Target, a DNA endonuclease I-HmuI-like NUMOD-like domain-containing protein from Lactococcus, possibly one domain of it: MTTWTDEMKAQVSKKWLNPFIVLDYKDDVVGVYRNSKQCERENEFGFSSMGIRNCLNGRAKTHKGFRFEKISIELYKESTGEE

Starting nanobody: EVQLVESGGGVVQPGGSLRLSCAASGFSMSRATFYWYRQAAGIERELIASIFLEINTNYVDSVKGRFTISRDNSENTMYLQMNSLRAEDTGLYYCAAREFVGGRLRRGQQYWGQGTLVTVSS

Computed backbone of the complex, before any changes:
């Protein structure tokens, strides 16, 4: 099994910048994520990528009681400090 | 070191206005949700307003339409404009902040100011 090169790892990590915020039942922001895969890995609530995408695409209003709203890349970078 | 310092409290008559400020240091305001709480004598501390960036503000019903939360990132300062003040608004007002870590709001890691007193009386 060959190890991924640094270039391959960097390219995968930059691949999907579709940022969004996560809102709880009080409409407070509780999370800011690059994409649904990052959110699935890092959230504390058991969100799945499919549940997240269904909310972002308008197929569902909530996933596990939370709302998900797309934000601009500019706003994402402001909120996280990414360049 | 993170610090939040409130100012702008004072004594006003019913129907009056005050503007509270919360000066933040030790982190960027763009990486946090900011809050105003108030505490009247004998009552639990109550969340009254929150703001995330320029896109998400929330208020409890008792202050909606009278209070406005805002922020100025260039001054690292958050504000609470309080209009149409009532005797029931009397209390100690606190600003607070919670940082995001990774992509999530950190539970149990909330920074607090020391409070500024607002007294509404005739």
């Amino acid at each position: 099994m060959t190890t991924w090169t640094d270039e391959m790892k960097a390219q995968v990590s930059k691949k999907w910048l579709n940022p969004f915020i996560v809102l709880d039942y009080k409409d407070d922001v509780v999370g800011v994520y690059r994409n649904s895969k990052q959110c699935e890995r890092e959230n504390e609530f058991g969100f799945s990528s499919m549940g997240i995408r269904n909310c972002l695409n308008g197929r569902a209003k909530t996933h596990k009681g939370f709302r998900f709203e797309k934000i601009s890349i500019e706003l994402y970078k402001e909120s996280t400090g990414e360049e | 070191e993170v610090q939040l310092v409130e100012s702008g409290g004072g004594v006003v008559q019913p129907g009056g206005s005050l503007r509270l400020s919360c000066a933040a240091s030790g982190f960027s305001m763009s990486r946090a949700t900011f809050y105003w709480y108030r505490q009247a004598a004998g009552i639990e501390r109550e969340l009254i307003a929150s703001i995330f960036l320029e896109i998400n503000t929330n208020y409890v019903d008792s202050v909606k339409g009278r209070f406005t939360i805002s922020r100025d990132n260039s001054e690292n300062t958050m504000y609470l404009q309080m209009n149409s003040l009532r005797a029931e608004d009397t209390g100690l007002y606190y600003c607070a902040a919670r940082e995001f870590v990774g992509g999530r709001l950190r539970r149990g890691q909330q920074y607090w100011g020391q409070g500024t007193l607002v007294t509404v009386s005739s």

The site on the target spans strand residues Ile21 and Val30 to Val32, a loop from Lys26 to Val29, loop residues Glu44, Phe45 and Ile71, and a helix bearing Leu75, Glu78 and Ser79. Both chains are numbered sequentially, without an antibody scheme, and all edits are in the binder. The structures and the effect of every edit are computed predictions, not measurements.

What does Asn56→Tyr/Gly108→Ser do? In CDR2, Asn56 hydrogen-bonds to the backbone of target Asp27 and touches Val29, while Gly108 in CDR3 has no steady contact. Predicted binding is improved, and both edits are kept. Tyr56 lies against target Ile21, Val29 and Ile71, and binder Asn58 shifts its backbone partner from target Asp27 to Lys26. Ser108 finds no steady partner, so a ring covering hydrophobic surface is a plausible explanation, though neither edit is tested alone.

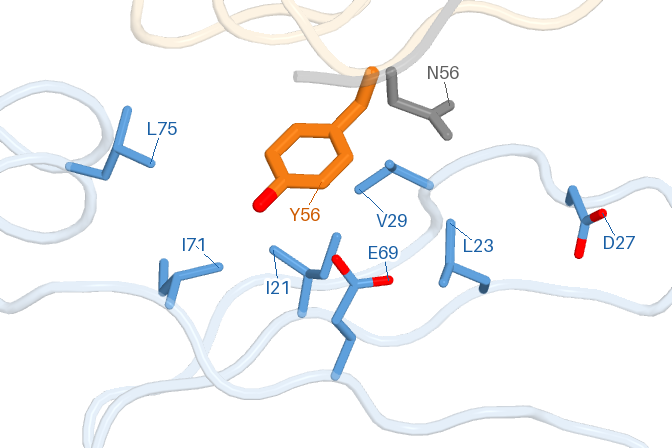
Asn56→Tyr, with the old side chain gray, the new one orange, and target residues including Ile21, Val29 and Ile71 blue. The close-ups each come from a single predicted structure, whose polar contacts are dashed; the description keeps to bonds found in a majority of the models.

How does Asn58→Tyr fare? This CDR2 asparagine touches target Asp27 and hydrogen-bonds to Asp28 and the Lys26 backbone. The design scores far below the best design so far. No reliable pose emerges, but a bulky ring probably cannot reproduce the small amide's bonds.

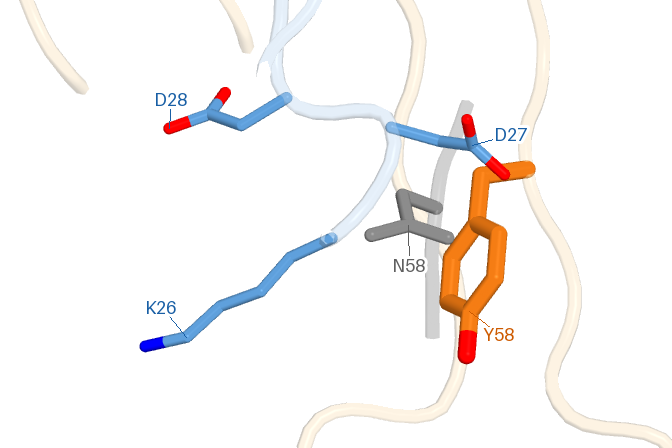
Asn58→Tyr beside target Lys26, Asp27 and Asp28.

What about Phe100→Met/Gly102→Leu in CDR3? Phe100 rests on target Gly31 and Val32, and Gly102 grazes Glu42. Predicted affinity is lower. The binder's placement is uncertain, so contacts cannot show which edit is responsible.

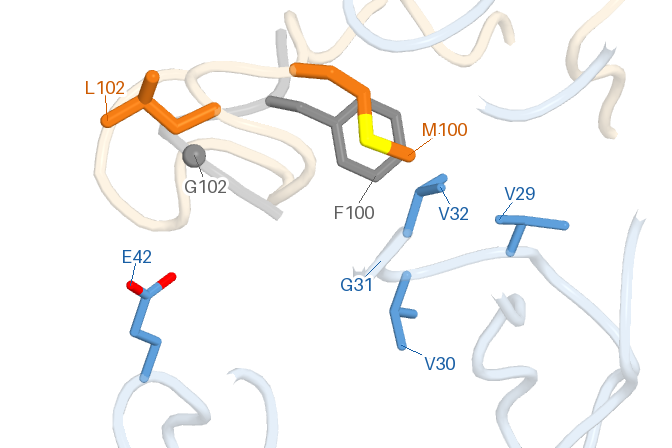
Phe100→Met/Gly102→Leu near target Gly31, Val32 and Glu42.

What follows from Arg31→Thr in CDR1, where the arginine leans on target Thr80? The edit is predicted to weaken binding. Thr31 only brushes target Ser79, and binder Asn58 loses its hydrogen bond to target Asp28. Threonine may be too short to engage the helix.

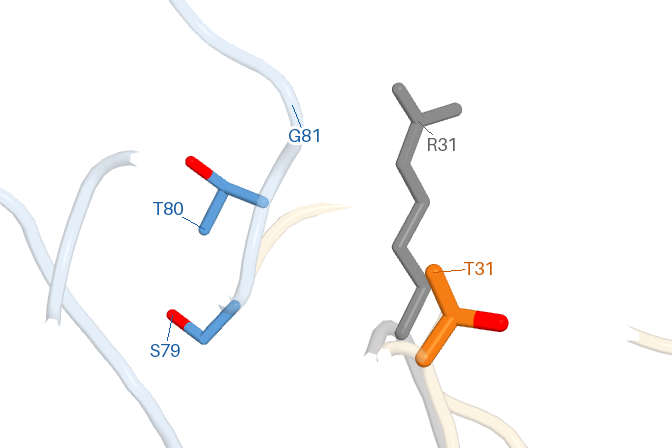
Arg31→Thr near target Ser79, Thr80 and Gly81.

How does Arg107→Leu compare? This CDR3 arginine forms a salt bridge with target Glu44. Predicted binding is sharply reduced. There is no dependable pose to inspect, but losing the positive charge opposite the glutamate is a likely cause.

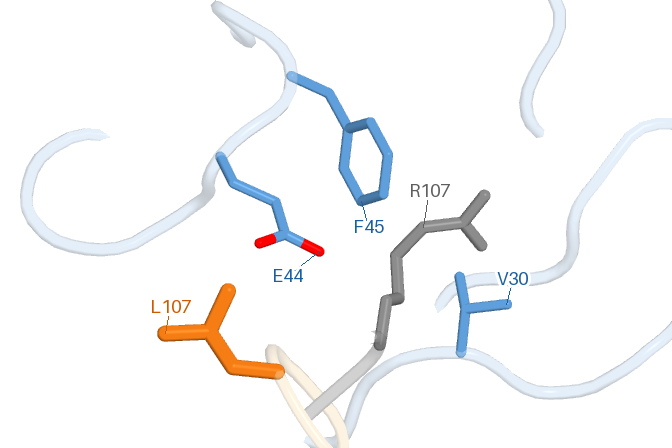
Arg107→Leu with target Val30, Glu44 and Phe45.

What happens with Thr33→Val, at a CDR1 position that just reaches target Val29? The design is predicted to bind more tightly and becomes the best design so far. Val33 now sits against that valine. Exchanging a hydroxyl for a methyl preserves the shape and probably suits the nonpolar neighbor better.

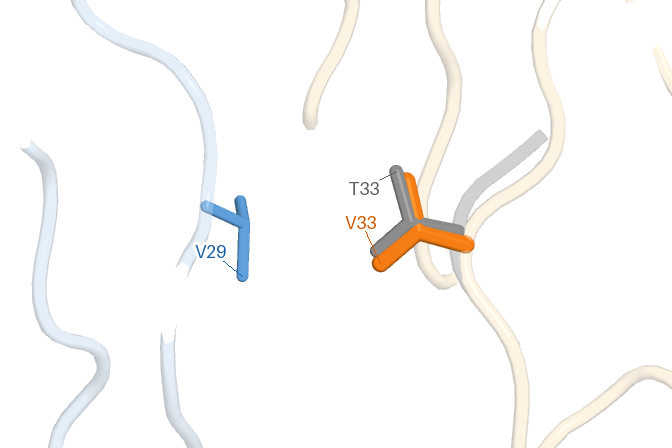
Thr33→Val beside target Val29.

What does Leu53→Thr bring? This CDR2 leucine lies along target Leu75, Glu78 and Ser79. Predicted affinity is lower. Thr53 retains only the Leu75 contact, suggesting that the shorter, more polar side chain covers too little of the helix, even though other binder residues gain contacts.

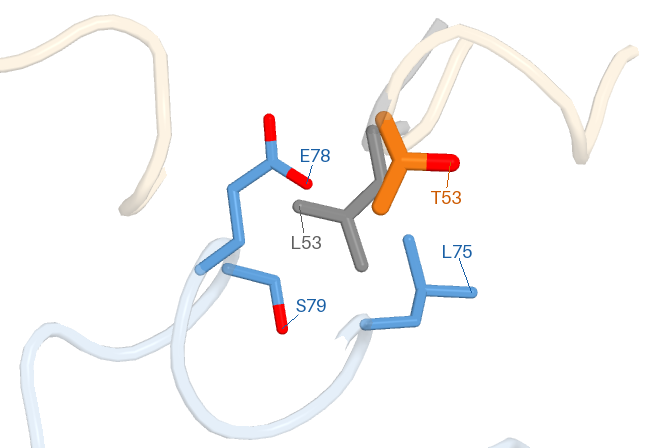
Leu53→Thr against target Leu75, Glu78 and Ser79.

Where does Tyr56→Trp/Asn58→Tyr land? Tyr56 currently touches target Ile21, Ile71 and Leu75, while Asn58 engages the loop from Lys26 to Asp28. The pair is predicted to weaken binding greatly. Trp56 additionally reaches target Leu23 and Val29, but Tyr58 merely rests on Lys26, without the asparagine's hydrogen bonds. Given its earlier result alone, Asn58→Tyr could explain the drop, leaving tryptophan's own effect unknown.

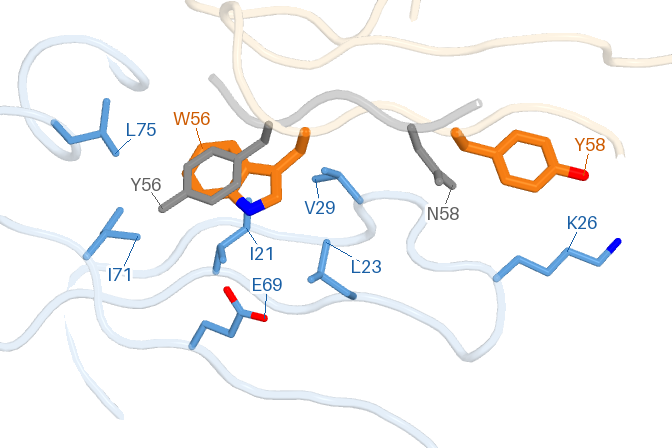
Tyr56→Trp/Asn58→Tyr among target Ile21, Leu23, Lys26, Ile71 and Leu75.

What is the effect of Ser30→Asn in CDR1? The serine touches target Glu78 and hydrogen-bonds to its backbone. This design scores above the best design so far, so the edit is carried forward. Asn30 makes the same contacts, which leaves the gain unexplained.

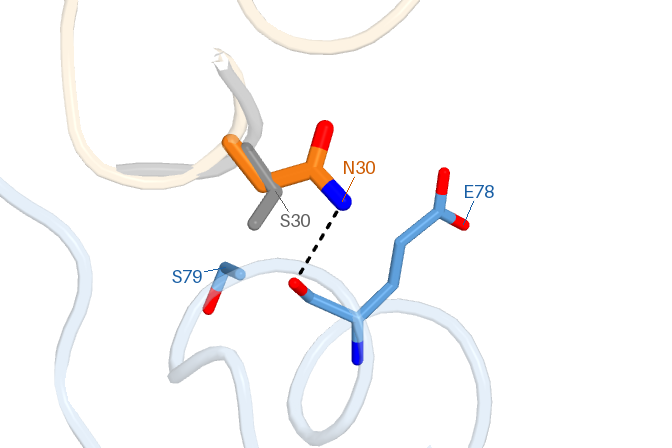
Ser30→Asn next to target Glu78 and Ser79.

How about Tyr56→Val/Leu105→Val? Tyr56 covers target Ile21, Ile71 and Leu75, while Leu105 in CDR3 touches target Val30 and pairs with it backbone to backbone. Predicted affinity is much lower. Val105 preserves those interactions and adds target Val29, but Val56 has no steady contact and binder Asn58 loses its hydrogen bonds. The damage seems to lie in CDR2, although this design cannot separate the edits.

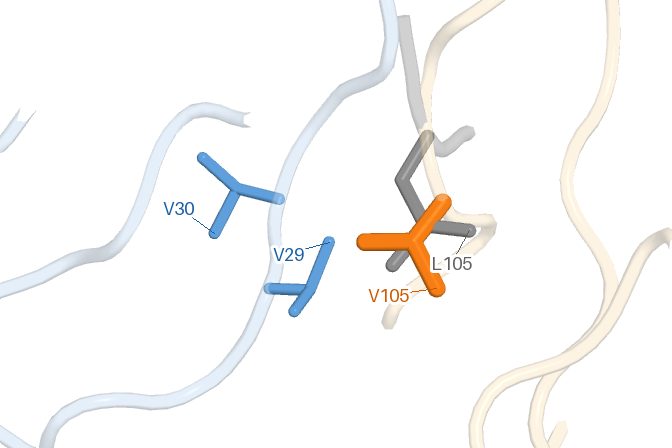
Leu105→Val beside target Val29 and Val30.

What comes of Phe52→Leu, where the CDR2 ring sits on target Val29 and Val32? The design is predicted to bind far more weakly. It cannot be placed with confidence, but hydrophobic character alone appears insufficient here.

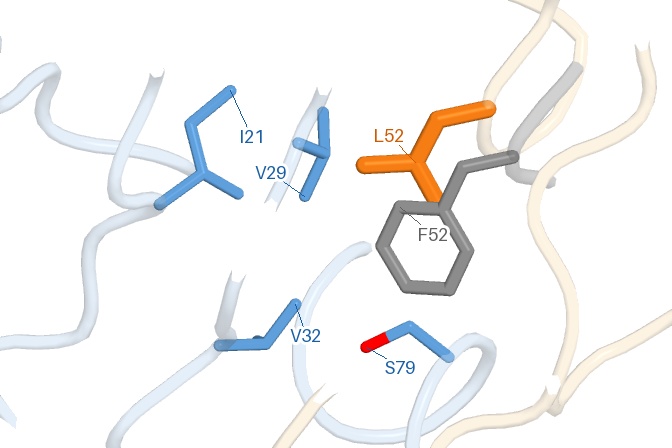
Phe52→Leu with target Ile21, Val29, Val32 and Ser79.

What does Tyr56→Val do by itself, replacing the ring that meets target Ile21, Ile71 and Leu75? Predicted binding is greatly reduced. Val56 reaches only target Val29, so it is probably too short to span the hydrophobic patch. This edit could by itself account for the result it gives together with Leu105→Val.

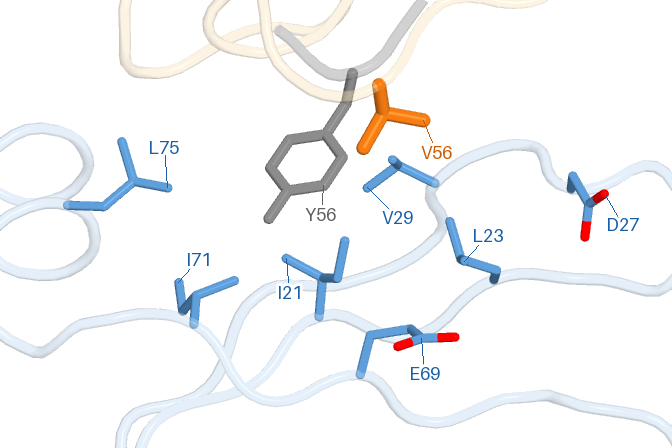
Tyr56→Val near target Ile21, Val29, Ile71 and Leu75.

How does Phe52→Ser play out, at the ring's contact with target Val29 and Val32? It scores far below the best design so far. Ser52 touches only Val29, and binder Val33 loses its own contact with that residue. A small polar side chain likely leaves this nonpolar surface poorly covered.

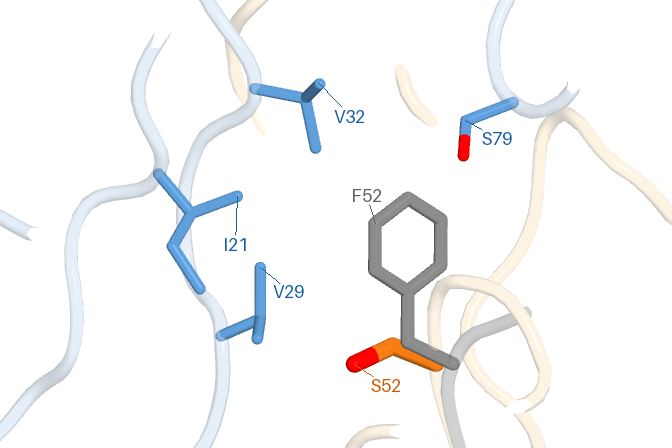
Phe52→Ser with target Ile21, Val29, Val32 and Ser79.

And Phe100→Met alone, where the phenylalanine lies over target Gly31 and Val32? Predicted affinity is far lower. Met100 touches the same residues, but binder Asn30, Arg31 and Leu53 lose interactions with target Glu78 or Ser79. A flat ring over the glycine may steady the binder better than a flexible chain does.

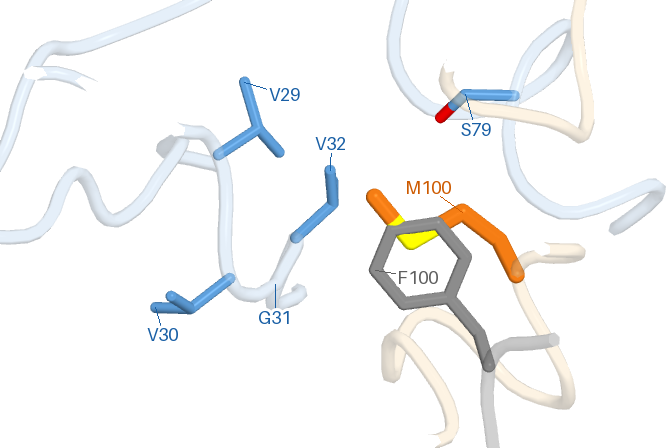
Phe100→Met over target Val29, Val30, Gly31 and Val32.

What results from Ser50→Tyr/Arg107→Gln? Ser50 in CDR2 skims target Asp28, while Arg107 touches target Phe45 and forms its salt bridge with Glu44. Predicted binding is strongly reduced. Tyr50 contacts target Asp27 to Val29 and bonds to the Asp27 backbone, but binder Asn58 loses its hold on both aspartates, and Gln107 only grazes target Val30 and Glu44. Crowding at the loop, the missing charge, or both may be responsible.

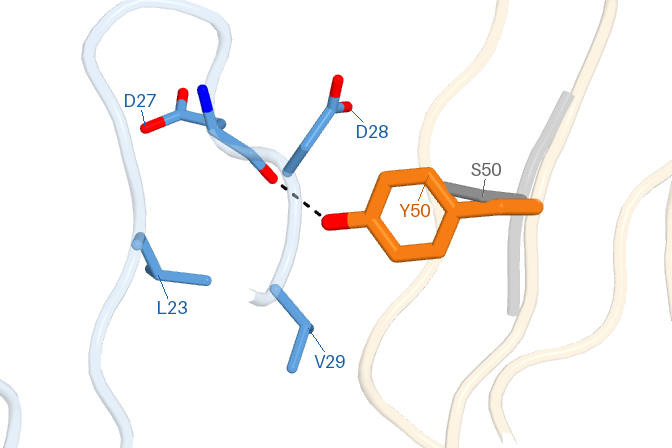
Ser50→Tyr beside target Asp27, Asp28 and Val29.

How does Phe52→Met/Gly102→Lys compare? Phe52 rests on target Val29 and Val32, and Gly102 lightly contacts Gln38 and Glu42. The design is predicted to bind much more weakly. With no trustworthy pose, neither edit can be singled out, though the result agrees with the other replacements of Phe52.

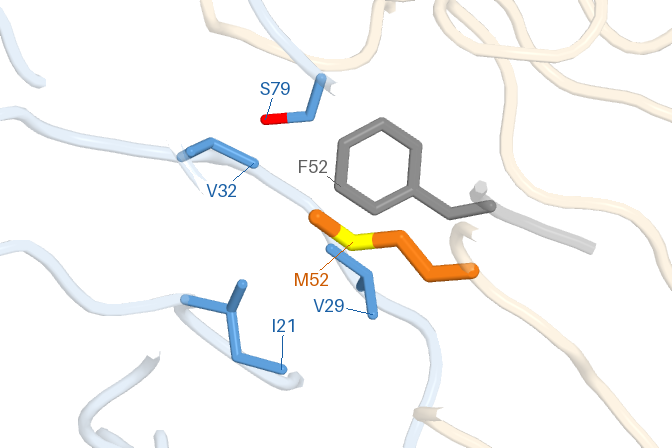
Phe52→Met with target Ile21, Val29, Val32 and Ser79.

The best design overall carries Ser30→Asn/Thr33→Val/Asn56→Tyr/Gly108→Ser. Its predicted binding is greatly improved over the start, and its interface is modelled with moderate confidence.

Its sequence: EVQLVESGGGVVQPGGSLRLSCAASGFSMNRAVFYWYRQAAGIERELIASIFLEIYTNYVDSVKGRFTISRDNSENTMYLQMNSLRAEDTGLYYCAAREFVGGRLRRSQQYWGQGTLVTVSS

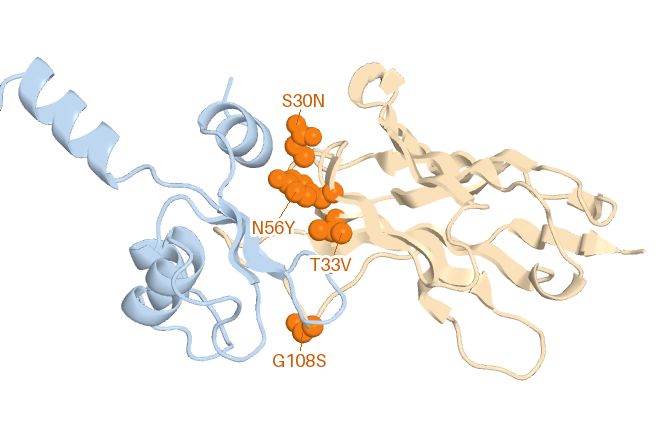
The whole final complex, with the target pale blue, the binder pale orange, and side chains that differ from the start as orange spheres.

Against this target, the predictions favor aromatic rings on the nonpolar surface: binder Phe52 on target Val29 and Val32, Tyr56 on Ile21, Ile71 and Leu75, and Phe100 over Gly31 and Val32. Around them, they favor a nonpolar Val33 against target Val29, with binder Asn30, Arg31 and Leu53 along the helix at Glu78 and Ser79. The polar edges appear to suit a compact Asn58, hydrogen-bonded to target Lys26 and Asp28, and a positive Arg107, which joins binder Arg104 at target Glu44. Binder Gly103 and Leu105 also pair with the target strand through their backbones, though no design isolates their contribution.

The predictions argue against removing the rings at binder positions 52, 56 and 100, shortening 31 or 53 to threonine, placing tyrosine at 58, or neutralizing 107. Extra contacts from a larger side chain are no guarantee of better predicted binding, particularly when a neighbor's hydrogen bonds are lost.